# Mutating a nanobody against a Microbacteriaceae glutaminase

Target, a Microbacteriaceae glutaminase or one domain of it: MNDPVAGIREMLSRAVVVLDHAGARDEAIARFVSPRRRLGFTRPAVMLPLGRVWRLGVLLLERDATVYATGSITRVTEPVRPNYQSLSAEQRRGYRAAAFKGGFAQGETVNFDATVIELDATQLRSSRGPLFLRGDSALVRWSRSAPDDDATDLESYLSDRVSLLVNPPEGA

Starting nanobody: QVQLQESGGGLVQAGGSLRLSCAASGNTSDLLQMGWYRQAPGKEREFVAAIVFKTITIYADSVKGRFTISRDNAKNTVYLQMNSLKPEDTAVYYCASGGPDYWGQGTQVTVSS

This is the structural model for those sequences.
């Protein structure tokens, strides 16, 4: 009688309809390809484009209603001459340069290392990712460190996140 | 199963106002999106307004600023407040839910000049 996966698909479909109708700002999704050394030279890292998604906090949503766990993000900037920086700053600069080499627009946000969430009841009931089932209820872990007792129901989560994209706060 | 019952249609002078109501019952997932469509004689049914996830409103360009959709979640009832009505708003107005998959029987709105 109740099919919680069908319920999830319906919620995601309604989110797509609202976001598409509103012309909500989407972002790039890409695959990060690490630098590789080849005979005599190094291939630089690059972000290969995969498509467009709406970023809904810990979830990414495609127009065909495919949903991902949000991975990492970077913004496209032209490479600059580095000054001394921490190791984490060097990594972030590398991701930005890879996004630039991937041909994305200057200043554009690129999502990468995102993983598709399979909408399967058994997998969702055992999931440690952002979307999971407790019984027949769909829930979201809104941060990686949040305990499961703090999880938010998917309908409320989508309502809040979609609303932010459709009616962004002033100055955002 | 979803049941939708419209009310509030009628005859009104141009520039006037009218409020439509739609009482709904059914499966919660089927009521995530509720809204209004309209059909004038000889024309295709067109979108007017919708409320999604109980809170997010969307409007056809032709009614923005004049029509307001709202929802009483306790009663599962959706309202369409129609202000500054024009003769071209004359149509049968249908409440709808789902993608939409479910429709009411419609209520006539006639705007006279």

The target site comprises Met1 in a loop and the helical residues Glu10, Met11, Arg14, Ala15, Val18, His21, Glu155, Leu158, Ser159, Val162, Ser163 and Val166. All structures, and all verdicts on whether binding rises, falls or holds, are computed rather than measured.

Each mutant is made from the working design, the best nanobody so far, and compared with it. Numbering is sequential along each chain and follows no antibody scheme.

## T55H

Binder Thr55, in CDR2, hydrogen-bonds to target Ser159. What happens to binding with T55H?

Result: Predicted binding improves, and T55H joins the working design. His55 hydrogen-bonds to target Ser159 through both side chain and backbone, and rests against Ser159 and Asp160. The larger polar ring may help by covering more surface, though nearby contacts also shift.

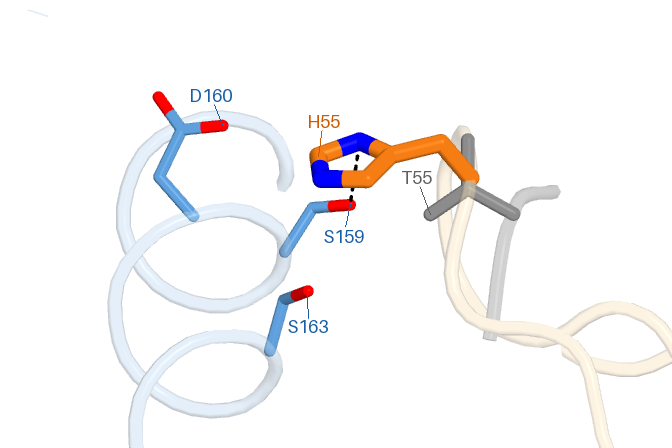
T55H beside target Ser159, Asp160 and Ser163, with the old side chain gray, the new one orange and target residues blue. These views use one predicted model apiece and draw its polar contacts as dashes; a bond that most other predictions lack is treated as absent in the text.

## F53W and G98D

Binder Phe53 nestles among target Met11, Arg14, Ala15, Glu155, Leu158 and Ser159, while Gly98 in CDR3 grazes Arg14. Do F53W and G98D make a worse binder?

Result: Yes, it is predicted to bind far worse, with no reliable placement. Tryptophan may be too bulky, but its effect cannot be separated from the aspartate's.

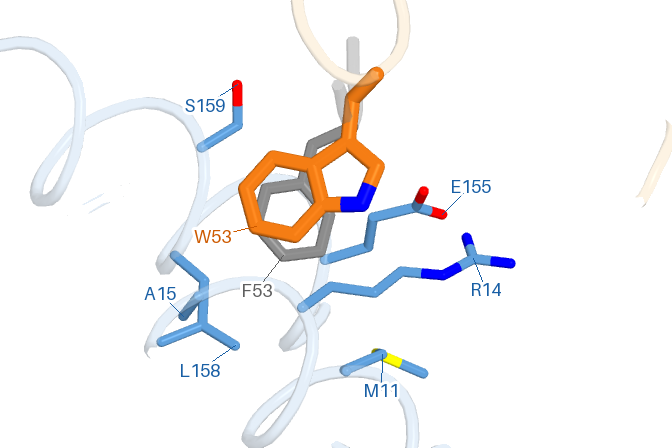
F53W among target Met11, Arg14, Ala15 and Leu158.

## F53I

Binder Phe53, in CDR2, spans both helical stretches of the site. Does F53I sacrifice binding strength?

Result: Yes, predicted strength falls sharply, and the complex becomes uncertain. Branched isoleucine probably cannot fill the space as a flat ring does.

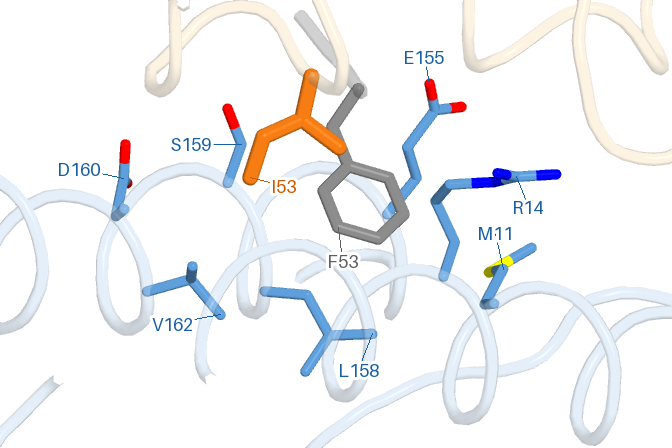
F53I overlaid on the earlier pose, near target Met11, Arg14 and Leu158.

## F53Y and G98L

The binder's Phe53 touches nonpolar target residues Ala15 and Leu158, and its Gly98 lies by Arg14. Is binding worse or better with F53Y and G98L?

Result: Far worse in the prediction, which yields no dependable contacts. Burying tyrosine's hydroxyl could be costly, although the leucine may also be responsible.

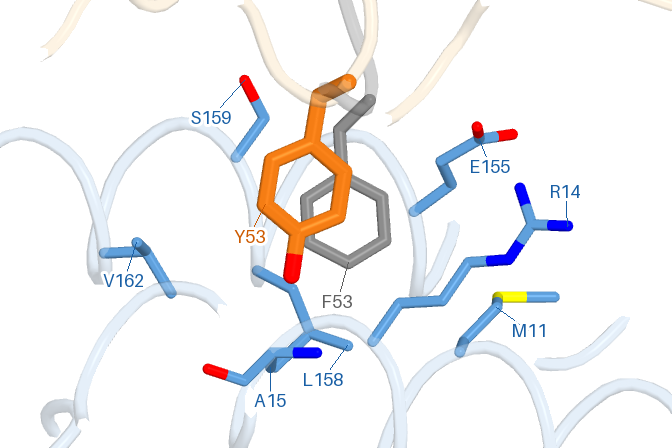
F53Y among target Met11, Ala15, Leu158 and Val162.

## Q33R and H55T

Binder Gln33, in CDR1, hydrogen-bonds to target Arg14, as binder His55 does to Ser159. Is the mutant with Q33R and H55T a tighter or looser binder?

Result: Much looser, as modelled, and its position is unresolved. Repulsion between the new arginine and target Arg14 is plausible, but the histidine is lost at the same time.

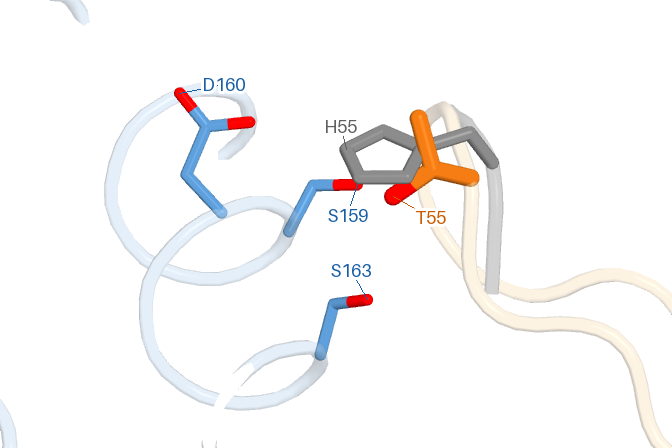
H55T overlaid on the earlier pose, near target Ser159, Asp160 and Ser163.

## Q33E

Besides its hydrogen bond, binder Gln33 leans against target Arg14. What happens to binding with Q33E?

Result: Predicted binding deteriorates greatly. Glutamate could in principle pair with arginine, yet no credible complex emerges. The position may need a neutral amide, which can donate hydrogen bonds as well as accept them.

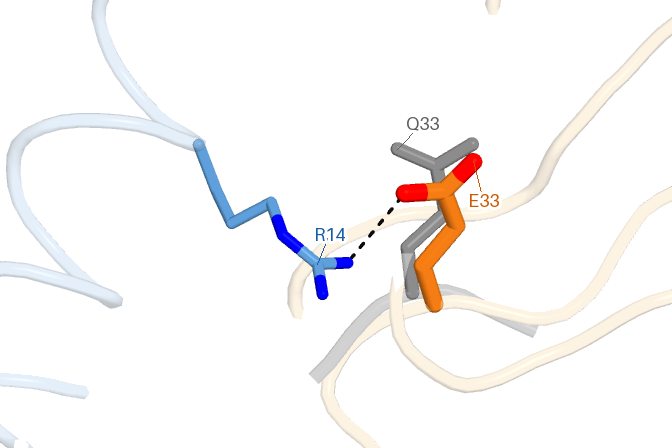
Q33E beside target Arg14.

## F53N

Binder Phe53 covers the hydrophobic side chains of target Met11 and Leu158. Is the nanobody a worse binder after F53N?

Result: Yes, it is expected to bind far worse, and its contacts cannot be assigned. Small, polar asparagine likely leaves this patch poorly covered.

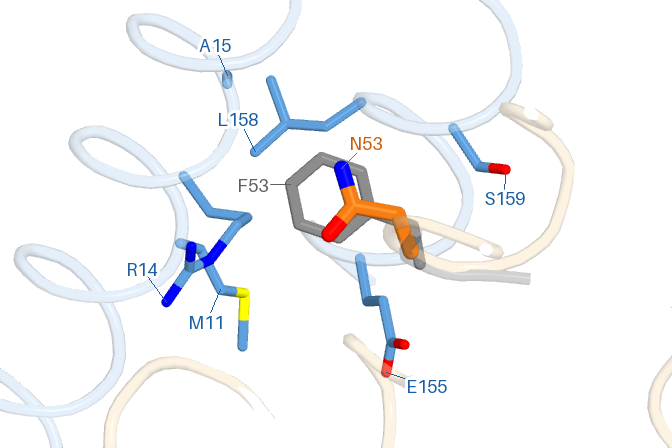
F53N superimposed on the earlier pose, among target Met11, Ala15 and Leu158.

## T28G

Binder Thr28, in CDR1, only brushes target Glu155. Does T28G sacrifice binding strength?

Result: No, predicted strength is roughly preserved. Gly28 makes no lasting target contact, suggesting that this position contributes little. The working design keeps Thr28.

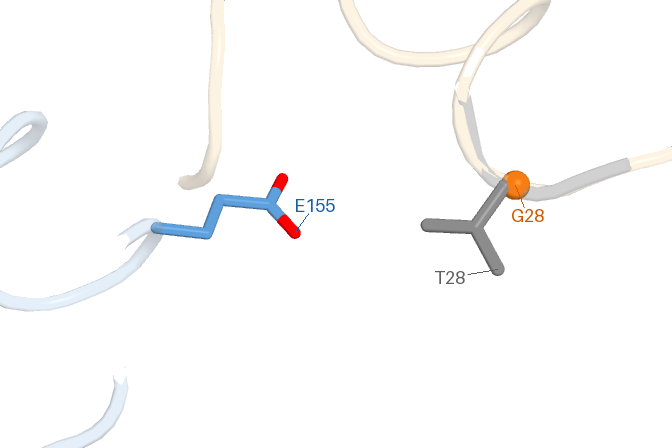
T28G beside target Glu155.

## I56N and I58L

In CDR2, binder Ile56 lies against target Ser159, Val162 and Ser163, while binder Ile58 currently has no consistent partner. Is binding worse or better with I56N and I58L?

Result: Computed binding is far worse, with no trustworthy arrangement. Losing hydrophobic contact with target Val162 is a reasonable explanation, but neither mutation is tested alone.

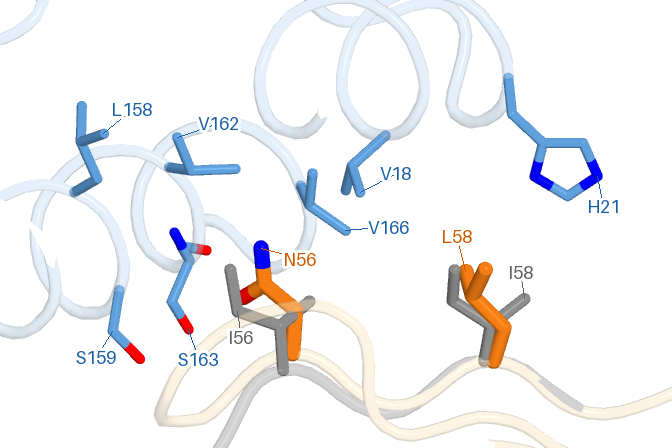
I56N and I58L overlaid on the earlier pose, near target His21, Ser159, Val162 and Ser163.

## G98R

Binder Gly98 has no side chain and scarcely reaches target Arg14. Is the G98R mutant a tighter or looser binder?

Result: Tighter, by prediction, and G98R is carried forward. Arg98 lies against target Arg14; despite their like charges, arginines can associate through their flat ends and hydrocarbon stems. Elsewhere, binder Lys54 forms a salt bridge with target Glu155, and binder Leu32 and Ile58 meet Arg14 and His21 respectively. Binder Val52 loses target Arg14, and binder Phe53 loses Met11. The gain may reflect both the added contact and this resettling.

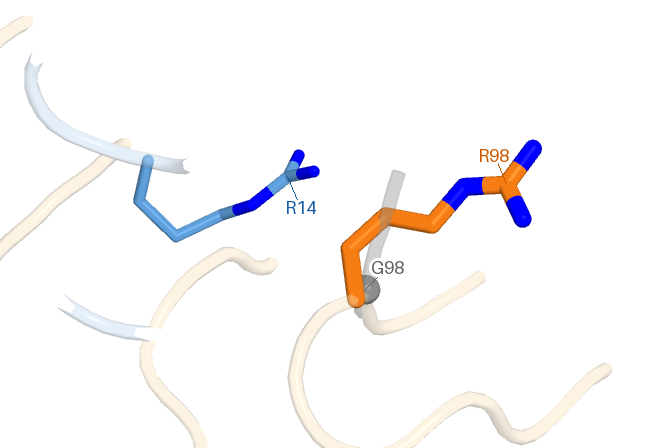
G98R beside target Arg14.

## F53N with Arg98 present

Binder Phe53 now contacts target Arg14, Ala15, Glu155, Leu158 and Ser159, with a backbone hydrogen bond to the last. What happens to binding with F53N in this setting?

Result: Modelled binding again deteriorates steeply, without a clear pose. Binder Arg98 apparently cannot compensate for the missing ring.

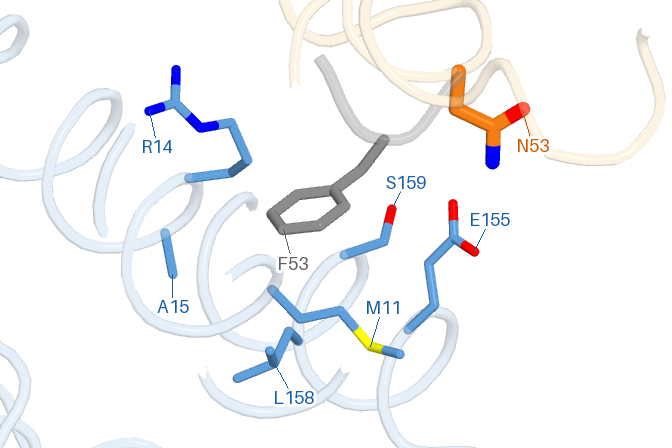
F53N overlaid on the earlier pose, among target Arg14, Glu155 and Ser159.

## L32M and G99D

Binder Leu32, in CDR1, touches target Glu10, Met11, Arg14 and Glu155, while Gly99 in CDR3 skims Glu10. Do L32M and G99D make a worse binder?

Result: Yes, predicted binding is far worse and the placement unreliable. Aspartate may repel target Glu10, or flexible methionine may fit less snugly than leucine.

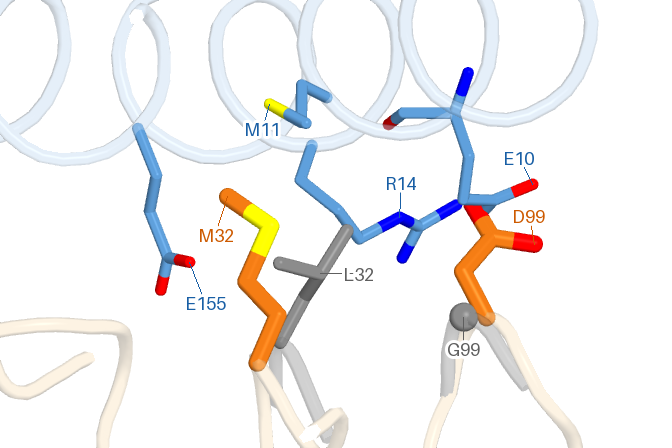
L32M and G99D superimposed on the earlier pose, near target Glu10, Met11, Arg14 and Glu155.

## F53R and H55Y

Binder Phe53 and His55 both contact target Ser159, and the phenyl ring also reaches Arg14 and Leu158. Do F53R and H55Y sacrifice binding strength?

Result: Yes, the computed loss is large, leaving no dependable interface. Arginine puts a charge into a partly hydrophobic site beside target Arg14, which is probably unfavorable, though the tyrosine may contribute.

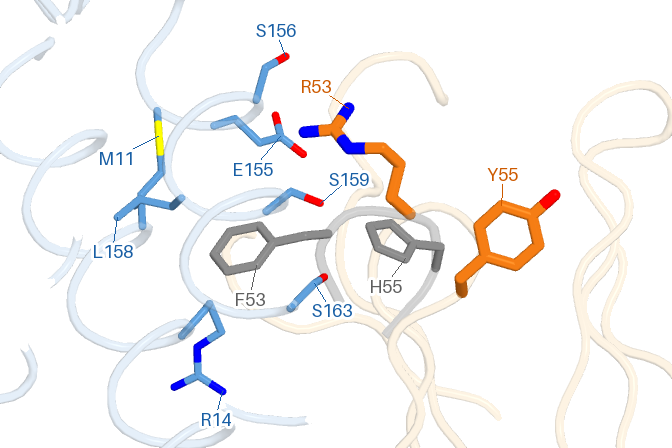
F53R and H55Y overlaid on the earlier pose, near target Arg14, Leu158 and Ser159.

## L32F

Binder Leu32 sits among the long side chains of target Glu10, Met11, Arg14 and Glu155. Is binding worse or better with L32F?

Result: Far worse, as predicted binding drops and no convincing pose remains. Both residues are hydrophobic, so the ring's size or shape is the likely problem.

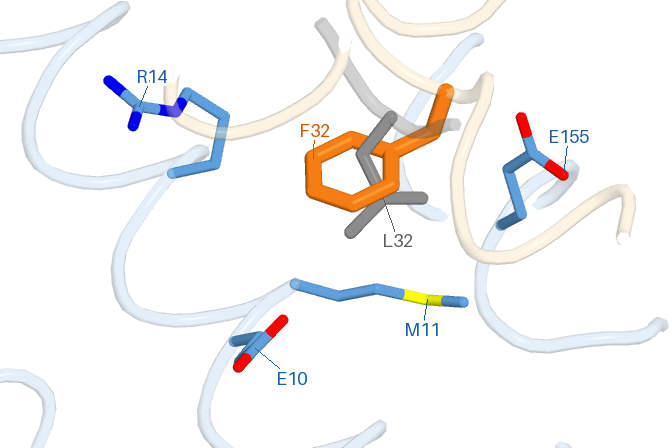
L32F among target Glu10, Met11, Arg14 and Glu155.

## Q33Y and K54N

Binder Gln33 hydrogen-bonds to target Arg14, and Lys54 in CDR2 pairs with target Glu155. Is the mutant with Q33Y and K54N tighter or looser?

Result: It is modelled as much looser, with uncertain contacts. Asparagine cannot keep the salt bridge, and tyrosine may crowd target Arg14; either could account for the loss.

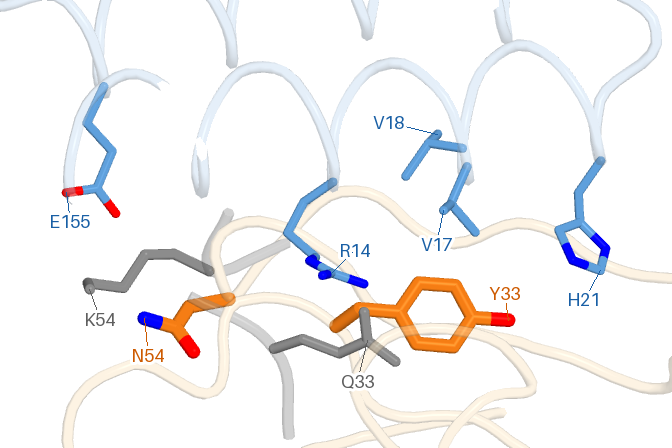
Q33Y and K54N near target Arg14, Val18 and Glu155.

## F53L

The aromatic ring of binder Phe53 lies among target Arg14, Ala15 and Leu158. What happens to binding with F53L?

Result: Binding is expected to deteriorate severely, and no firm placement appears. As with isoleucine, hydrophobicity seems insufficient without the ring's reach and flatness.

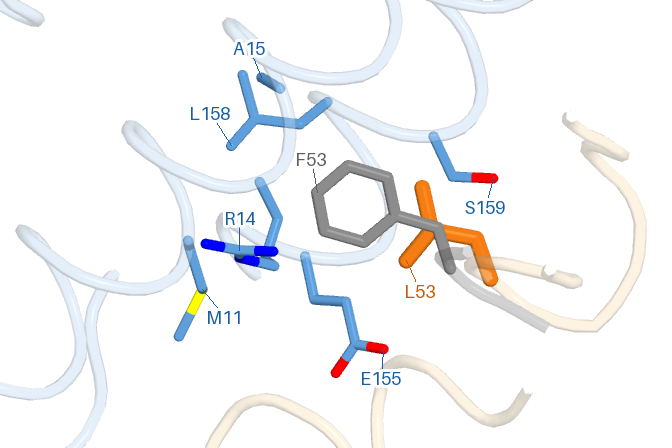
F53L overlaid on the earlier pose, among target Arg14, Ala15 and Leu158.

## H55N and I58Y

Binder His55 hydrogen-bonds to target Ser159, and binder Ile58 rests against target His21. Do H55N and I58Y make a worse binder?

Result: Yes, far worse by computation, with the complex poorly defined. Tyrosine may be too large beside target His21, but the asparagine's share is unknown.

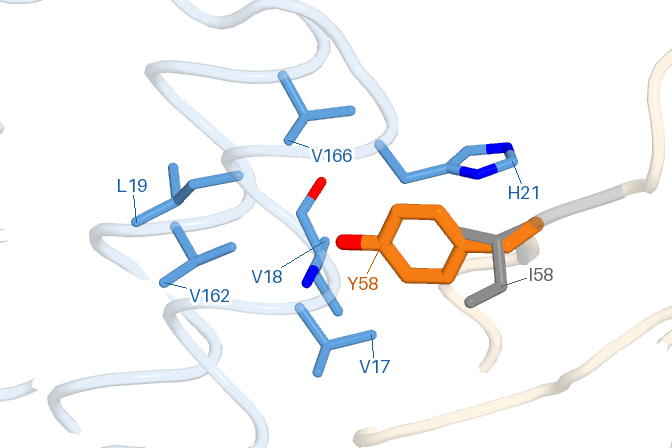
I58Y superimposed on the earlier pose, near target Val18, His21 and Val166.

## H55T and Y59A

Binder His55 touches and hydrogen-bonds to target Ser159, while Tyr59 in CDR2 makes a backbone hydrogen bond to target His21. Do H55T and Y59A sacrifice binding strength?

Result: No, predicted strength improves, and both mutations are kept. Thr55 and Ala59 preserve those hydrogen bonds. Binder Phe53 regains target Met11, while binder Ile56 loses Ser163. These contacts do not readily explain the gain. Histidine outperforms threonine in the starting design, so either Y59A helps or the preference depends on context; neither mutation is isolated here.

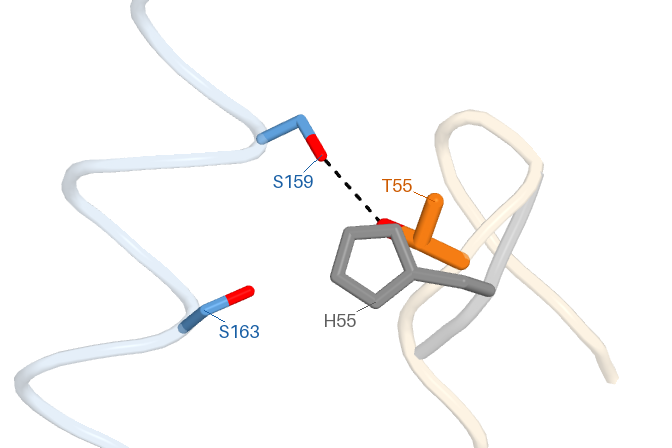
H55T beside target Ser159 and Ser163.

## The resulting design

The best design carries G98R and Y59A, with position 55 back at threonine, and is predicted to bind far better than the starting nanobody, in a confidently modelled complex.

Final sequence: QVQLQESGGGLVQAGGSLRLSCAASGNTSDLLQMGWYRQAPGKEREFVAAIVFKTITIAADSVKGRFTISRDNAKNTVYLQMNSLKPEDTAVYYCASRGPDYWGQGTQVTVSS

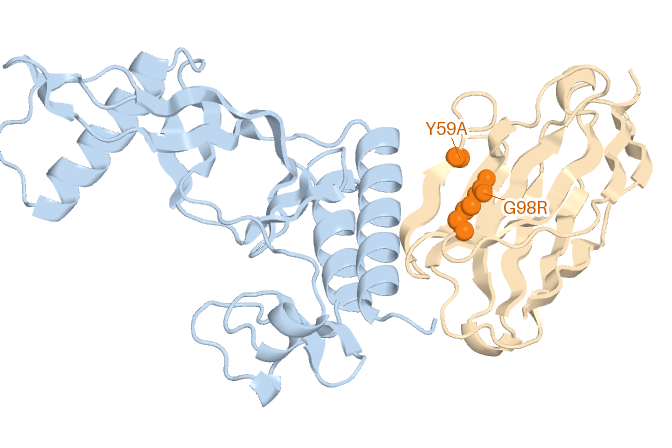
The whole final complex, with the target pale blue, the binder pale orange and the Y59A and G98R side chains as orange spheres.

## What this target wants

The predictions favor phenylalanine at binder position 53, set among target Met11, Arg14, Ala15, Glu155, Leu158 and Ser159. Isoleucine, leucine and asparagine each fare far worse alone, as do tryptophan, tyrosine and arginine alongside other mutations.

Around target Arg14, they favor a binder with leucine at 32, neutral glutamine at 33 and arginine at 98. Phenylalanine at 32 and glutamate at 33 are best avoided, however attractive the extra surface or opposite charge looks.

Along CDR2, the favored design offers Lys54 to target Glu155, a hydrogen-bonding threonine or histidine at 55 to target Ser159, and hydrophobic Val52, Ile56 and Ile58 to target Val18, Val162 and His21 respectively. Support is weaker for binder positions 54, 56 and 58, which change only in paired mutations, and 52 is untested. Binder position 59 bonds through its backbone, so alanine appears sufficient there.